# Substitutions in a minibinder against the response regulator AtoC

The target was the two-component response regulator AtoC from Hyphomicrobiales, possibly a single domain of it: MACILVVDDIPGVRKSIAAGLKRLGHEVLEAGNGREALDLATGRATDLVITDMLMPEMDGVDLIDLLNEAPGKTPRILAMSGGGTFVTSQDALTVARQNADAVLEKPFDTVELCDAVQSLLEKGAT

The starting binder had 64 residues: SPKSSRELWRDFRRRYGPREMRLKELYEKGFNEYAKKHGVSPEEDDTDILAELWKLAEEELKAQ

This is the structural model for those sequences.
């Protein structure tokens, strides 16, 4: 069991991901924007942050920078993006891999989500 | 000389940010229509349904 923060500005996507992770036995926090995410992550010990990379105002790169500057242990980072971003843009994939521990492109199914999360939590545990 | 991660991200965001925002609008519309029609919440682990809705939004965007 881990504490996972899900950050996505689309409520349906955020809530569905959170529901799936709760079914796996994790404690899940939800944020609709980067500022809210930062407040939650600095107020609670968080093992993993799953964040959309293209968000208005504070994007995923901004959020990750601020999480790295925050006091305490830095959570593992799973970066999300849609529209074929990581498949079609080498620059976007390069940036995501330099800032996050793993990437996951929307659309993804339950198996892909579970596998990515489990892999990151296992690496962080050793 | 290679660009920094921040420079690459800024360039990418300028080019693709508007497209991503439009895609999110289409997805949210389809999600709201699904929820209204079926009277259910995605909180019941409907990640596979959300994946399908995202694909439909991508198809609509390409048709524009």
């Amino acid at each position: 069991m881990a504490c996972i923060l899900v950050v996505d500005d689309i409520p349906g996507v955020r809530k569905s991901i959170a529901a799936g992770l709760k079914r796996l036995g994790h404690e899940v926090l939800e944020a609709g924007n980067g500022r809210e995410a930062l407040d939650l992550a600095t107020g609670r010990a968080t093992d993993l942050v799953i964040t959309d990379m293209l968000m208005p105002e504070m994007d995923g790169v901004d959020l990750i920078d601020l999480l790295n500057e925050a006091p305490g242990k830095t959570p593992r980072i799973l970066a999300m993006s849609g529209g074929g971003t990581f498949v079609t843009s080498q620059d976007a994939l390069t940036v995501a891999r330099q800032n996050a521990d793993a990437v996951l492109e929307k659309p993804f199914d339950t198996v892909e989500l579970c596998d990515a999360v489990q892999s990151l939590l296992e690496k962080g545990a050793t | 000389s290679p660009k920094s991660s921040r420079e690459l991200w800024r360039d990418f965001r300028r080019r693709y940010g508007p497209r991503e925002m439009r895609l999110k609008e289409l997805y949210e519309k389809g999600f709201n229509e699904y929820a209204k029609k079926h009277g259910v919440s995605p909180e019941e682990d409907d990640t596979d349904i959300l994946a399908e809705l995202w694909k439909l939004a991508e198809e609509e965007l390409k048709a524009q």

The binder laid two helices and their connecting loop across the site. Helix 1 ran from a hydrophobic patch around target Leu54 and Val95, past the acidic Asp59, Asp52 and Asp9, to Ile10 and Val13. The loop lay beside the target helix bearing Ser16, and helix 2 followed target Lys106 to Thr110. All structures and outcomes here are predictions, with no measured affinities behind them.

Each mutant was made from the running best and compared with it, beginning with the starting binder.

1. With p.Asp48Thr, in helix 2, predicted binding was essentially unchanged. Asp48 had hydrogen-bonded to target Thr110 while sitting near the like charge of Asp109, whereas threonine made no steady contact. Relief of repulsion may have offset the lost bonds. The substitution was not kept.

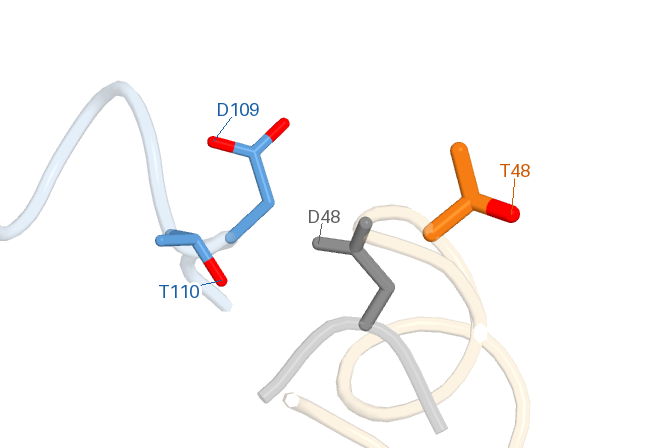
The p.Asp48Thr site, with the old side chain gray, the new one orange, and target Asp109 and Thr110 blue. Throughout, dashed lines are the polar contacts of just the one model drawn; only those that persist from model to model count as bonds in the text.

2. The helix 1 substitution p.Leu8Ile made little difference to the score. Both isomers rested against target Asp91 and Val95, suggesting that the position of the branch mattered little. A new salt bridge from binder Arg13 to target Asp62 brought no evident benefit, and Leu8 stayed.

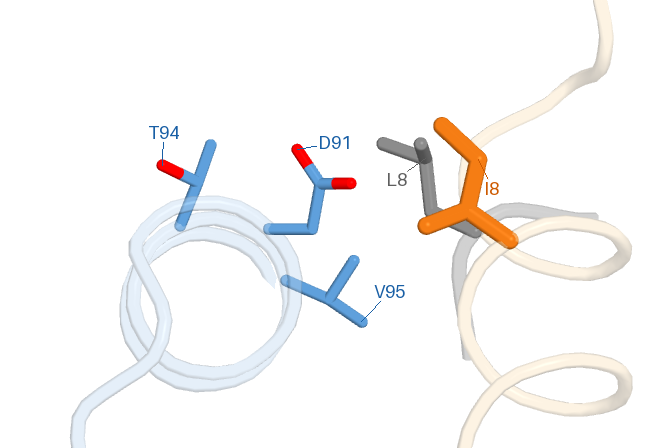
Substitution p.Leu8Ile beside target Asp91, Thr94 and Val95.

3. The modelled interface improved with p.Leu23His, in helix 1. Leucine had only grazed target Gly82 and Gly83, and histidine found no steady partner, so direct contacts did not explain the gain. Among several shifts elsewhere, binder Glu20 no longer sat near the like charge of target Asp52, which may have helped. This mutant became the running best.

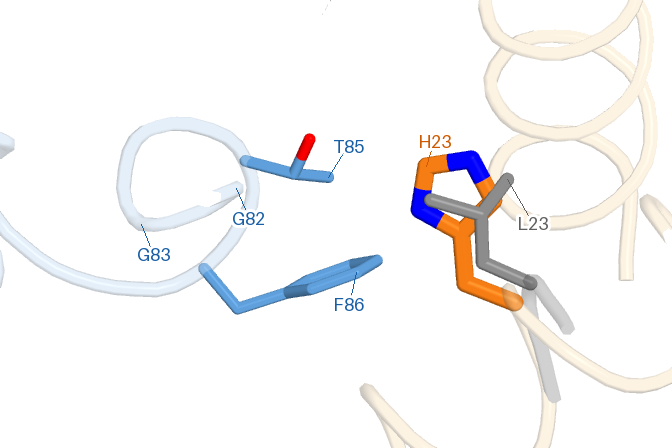
Substitution p.Leu23His with target Gly82, Gly83, Thr85 and Phe86.

4. In the loop, p.Asp46Thr made predicted binding far stronger. Aspartate had scarcely reached target Ser16, but threonine hydrogen-bonded to it through both backbone and side chain, and the backbone of binder Thr47 bonded to it too. A small, neutral hydroxyl side chain probably helped the loop settle against this helix. Thr46 was carried forward.

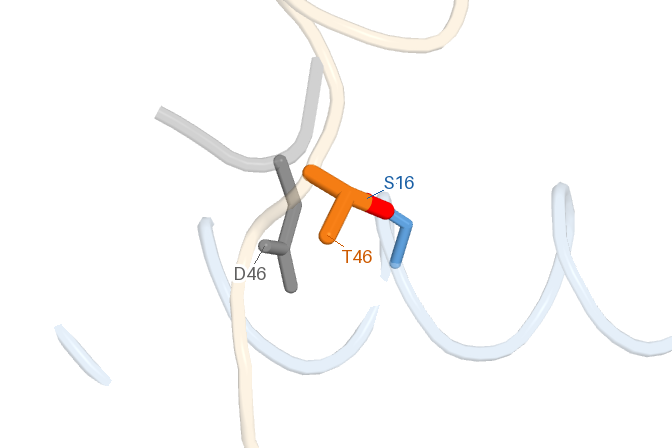
Substitution p.Asp46Thr next to target Ser16.

5. The predicted effect of p.Tyr16Asp, in helix 1, was negative. Tyrosine had leaned on target Thr88, while the shorter aspartate only brushed Val87, Thr88 and Ser89. Binder Arg19 gained backbone partners in that target loop, but binder Glu58 lost contact with target Thr85. Lost packing may have outweighed the new hydrogen bonds in this background, and the mutant was set aside.

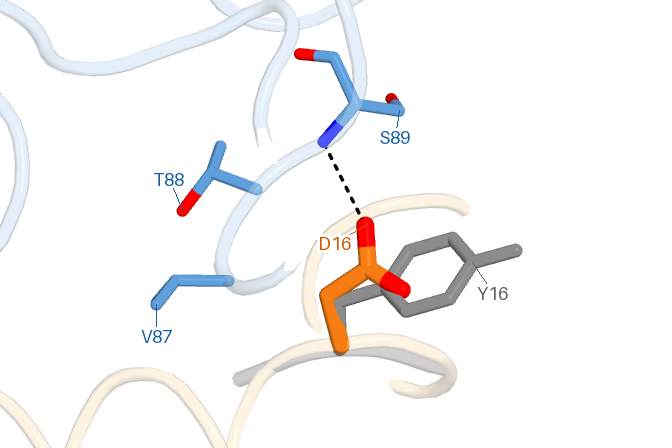
Substitution p.Tyr16Asp facing target Val87, Thr88 and Ser89.

6. The loop mutant p.Asp45Val was superior by the score. Aspartate had lain against target Gly20; with valine, the backbone hydrogen-bonded to target Ser16, replacing the bonds from binder Thr46 and Thr47. Binder Pro42 also met target Gly12 and Lys15, and binder Phe31 reached Val13. The gain therefore seemed to come from a reseated loop more than from the valine side chain's own contacts. Val45 joined the running best.

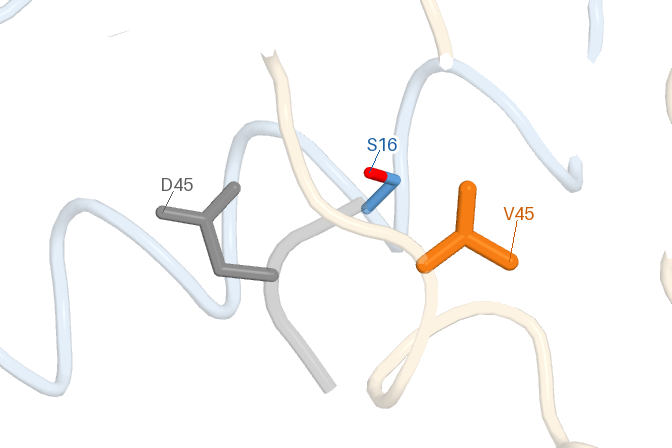
Substitution p.Asp45Val near target Ser16, with the old binder laid onto the new pose.

7. Predicted binding was weaker with p.Thr47Phe, at the start of helix 2. Threonine had sat against target Phe108, Asp109 and Thr110, while the ring contacted Ile17, Gly20, Thr110 and Leu113. Binder Asp48 lost its hydrogen bonds to Thr110, as did binder Ser5 its bond to target Gln98. The bulky ring may have displaced the helix end, and it was not retained.

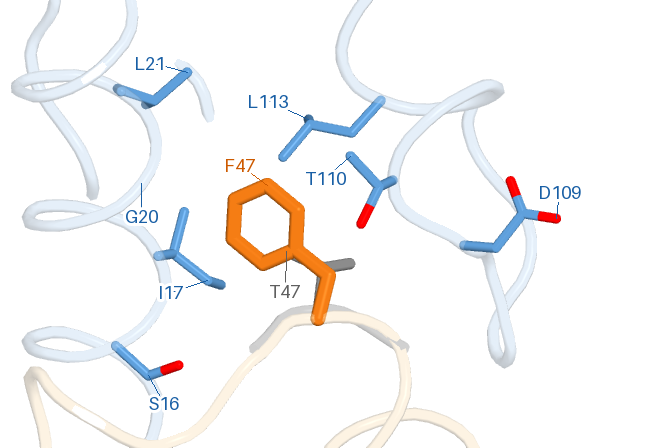
Substitution p.Thr47Phe among target Ile17, Gly20, Asp109, Thr110 and Leu113.

8. With p.Met21Gly and p.Lys24Leu together in helix 1, the modelled interface deteriorated sharply. Lys24 had formed salt bridges with target Asp9 and Asp52 and a hydrogen bond to the Leu54 backbone; leucine preserved only the contact with Ile10. Glycine gave up methionine's packing against target Leu54 and Pro56, and also tends to destabilize helices. Either change could have contributed, and both were dropped.

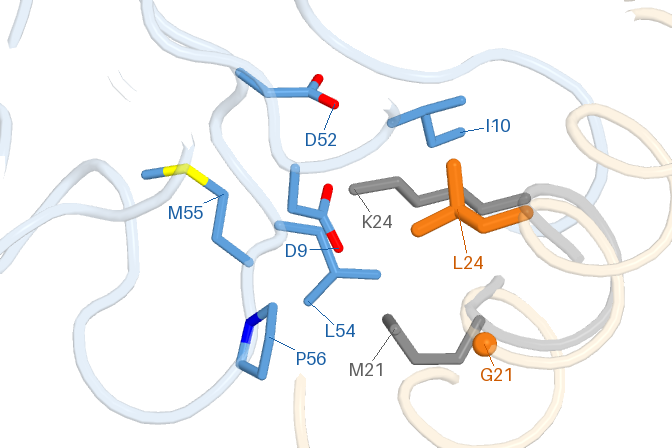
Substitutions p.Lys24Leu and p.Met21Gly with target Asp9, Ile10, Asp52, Leu54 and Pro56.

9. Pairing p.Lys24Val with p.Lys55Met gave a mutant inferior by the score. In helix 2, methionine lay against target Pro107 as lysine had. Valine still touched target Ile10 but could not replace the salt bridges or the hydrogen bond, making position 24 the likelier cause, although it was not tested alone. The running best stood.

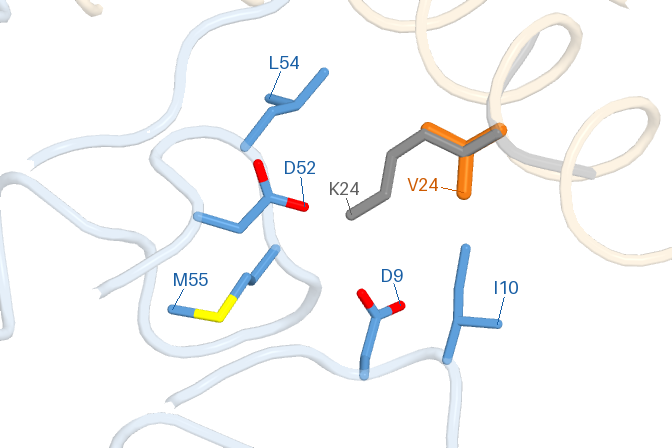
Substitution p.Lys24Val opposite target Asp9, Ile10, Asp52 and Leu54.

10. The helix 1 pair p.Phe12His and p.Tyr27Ile had a roughly neutral predicted effect. Histidine preserved the ring contacts with target Thr88 and Ala92 and added a hydrogen bond to Ser89. The smaller isoleucine held target Ile10 but lost Val13. The changes may have cancelled, or each may have mattered little; neither was adopted.

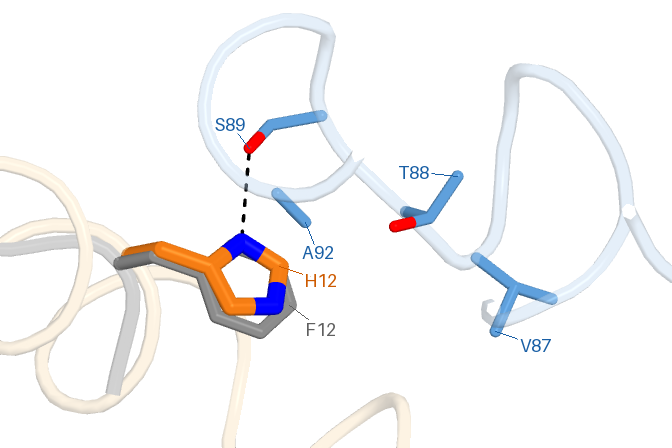
Substitution p.Phe12His beside target Val87, Thr88, Ser89 and Ala92.

11. Tried again in the newer background, p.Leu8Ile left predicted binding about level. Leucine now only skimmed target Asp91, Thr94 and Val95, and isoleucine sat more firmly against Asp91 and Val95. Closer contact here apparently counted for little, and leucine remained.

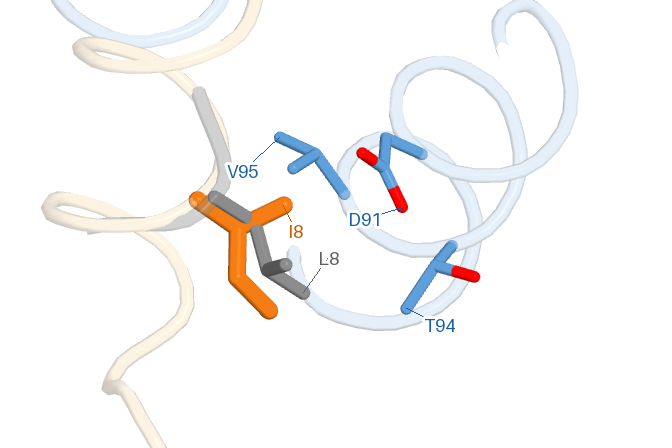
Substitution p.Leu8Ile against target Asp91, Thr94 and Val95.

12. The modelled interface neither improved nor deteriorated appreciably with p.Phe12Leu. Leucine traded the contacts with target Thr88 and Ala92 for Asp91, while binder Leu8 closed on target Val95. An aromatic ring thus seemed dispensable at position 12, but the running best did not change.

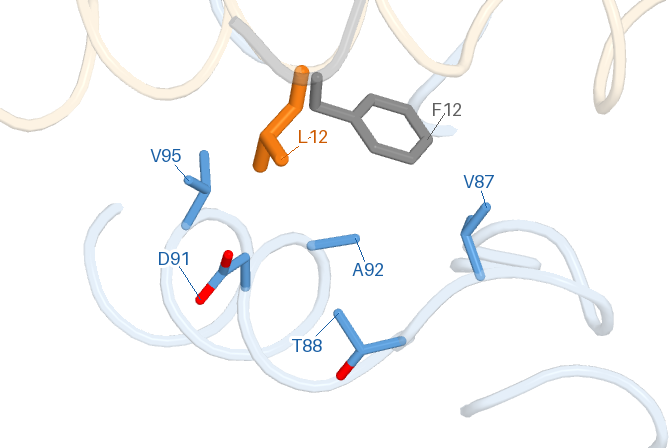
Substitution p.Phe12Leu with target Thr88, Asp91, Ala92 and Val95.

13. Combining p.Tyr16Asp with p.Thr47Pro made predicted binding stronger. By now Tyr16 had no steady target contact to lose, and aspartate lightly touched Thr88 and Ser89. Binder Arg15 gained a salt bridge to target Asp91. Proline kept contact with target Asp109 and Thr110, though not Phe108, and may have stiffened the first turn of helix 2, where its ring is well tolerated. Asp16 had been unfavorable in mutant 5, but the background differed, so proline could not be given sole credit. Both were carried forward.

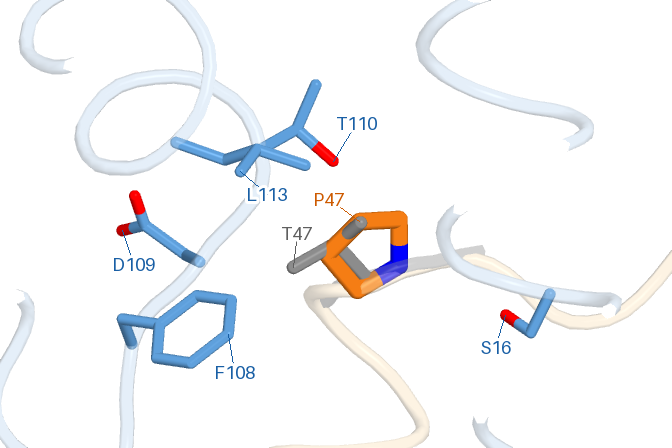
Substitution p.Thr47Pro near target Ser16, Phe108, Asp109, Thr110 and Leu113.

14. The predicted effect of p.Lys24Asp with p.Leu61Thr was strongly negative. Aspartate lost lysine's salt bridges and hydrogen bond, hardly reached target Ile10, and presumably faced repulsion from target Asp9 and Asp52. Near the end of helix 2, threonine contacted target Phe86 where leucine had met Thr85. The charge reversal was the more plausible cause, though not isolated, and the pair was discarded.

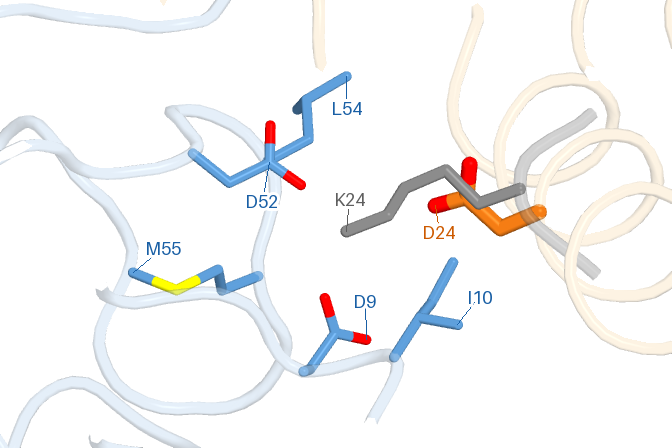
Substitution p.Lys24Asp opposite target Asp9, Ile10, Asp52 and Leu54.

15. The mutant carrying p.Arg15Tyr and p.Ala51Val scored on a par with the running best. Tyrosine forfeited the helix 1 salt bridge to target Asp91. In helix 2, valine reached target Pro107, Phe108 and Asp109, a stretch that alanine had only grazed, but binder Leu50 and Lys55 lost target contacts. Gains and losses may have balanced, and neither substitution was kept.

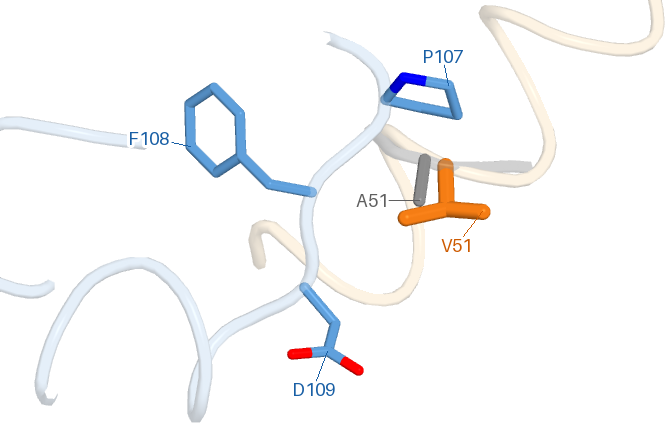
Substitution p.Ala51Val alongside target Pro107, Phe108 and Asp109.

16. With p.Arg6Glu and p.Asp16Leu, both in helix 1, predicted binding was weaker. Glutamate removed the salt bridge to target Asp65 and put a negative charge near an acidic surface. Leucine made no steady contact where aspartate had brushed target Thr88 and Ser89. The lost bridge offered the simpler explanation, but the two effects were not separated. The mutant was rejected.

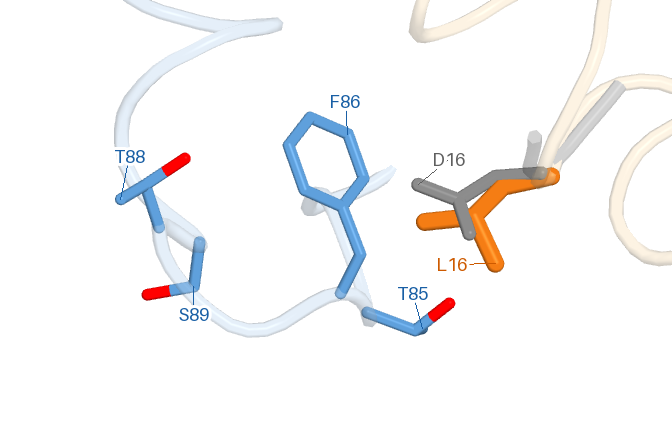
Substitution p.Asp16Leu with target Thr85, Phe86, Thr88 and Ser89.

The best design overall was mutant 13, with predicted binding far stronger than that of the starting binder. It carried p.Tyr16Asp, p.Leu23His, p.Asp45Val, p.Asp46Thr and p.Thr47Pro, and its interface was modelled with confidence.

Its sequence was: SPKSSRELWRDFRRRDGPREMRHKELYEKGFNEYAKKHGVSPEEVTPDILAELWKLAEEELKAQ

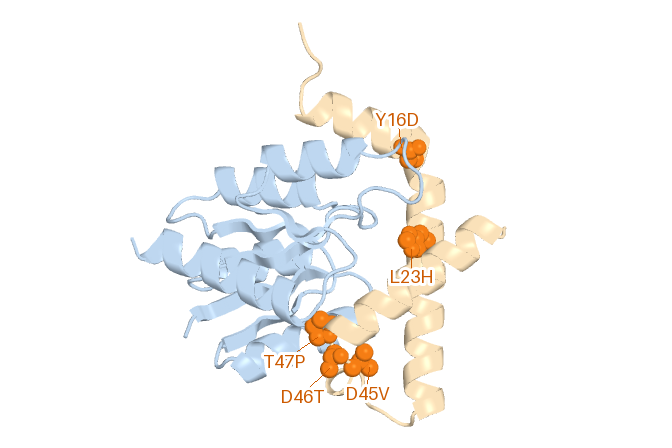
The whole final complex, with the target pale blue, the binder pale orange, and side chains that differ from the start as orange spheres.

Against this target, the predictions favored positive charges on binder helix 1 facing the acidic surface. The clearest case was Lys24, paired with target Asp9 and Asp52: every mutant that replaced it fared worse, although each carried a second substitution. Arg6, opposite target Asp65, had more limited support. Binder Trp9 on the Leu54 and Val95 patch, Arg13 at target Asp59, and Trp54 against target Lys106 and Pro107 also carried the modelled interface, but were never varied.

Around target Ser16, the predictions favored the neutral, branched Val45 and Thr46 over aspartates in the binder loop. At binder position 47 they preferred a compact residue, threonine or proline, with Asp48 hydrogen-bonded to target Thr110. His23 was favored without an obvious contact, and Asp16 only in the company of Pro47, while positions 8 and 12 tolerated the alternatives tried. The models argued against a bulky ring at position 47, a hydrophobic or acidic residue at 24 and, less certainly, an acid at 6.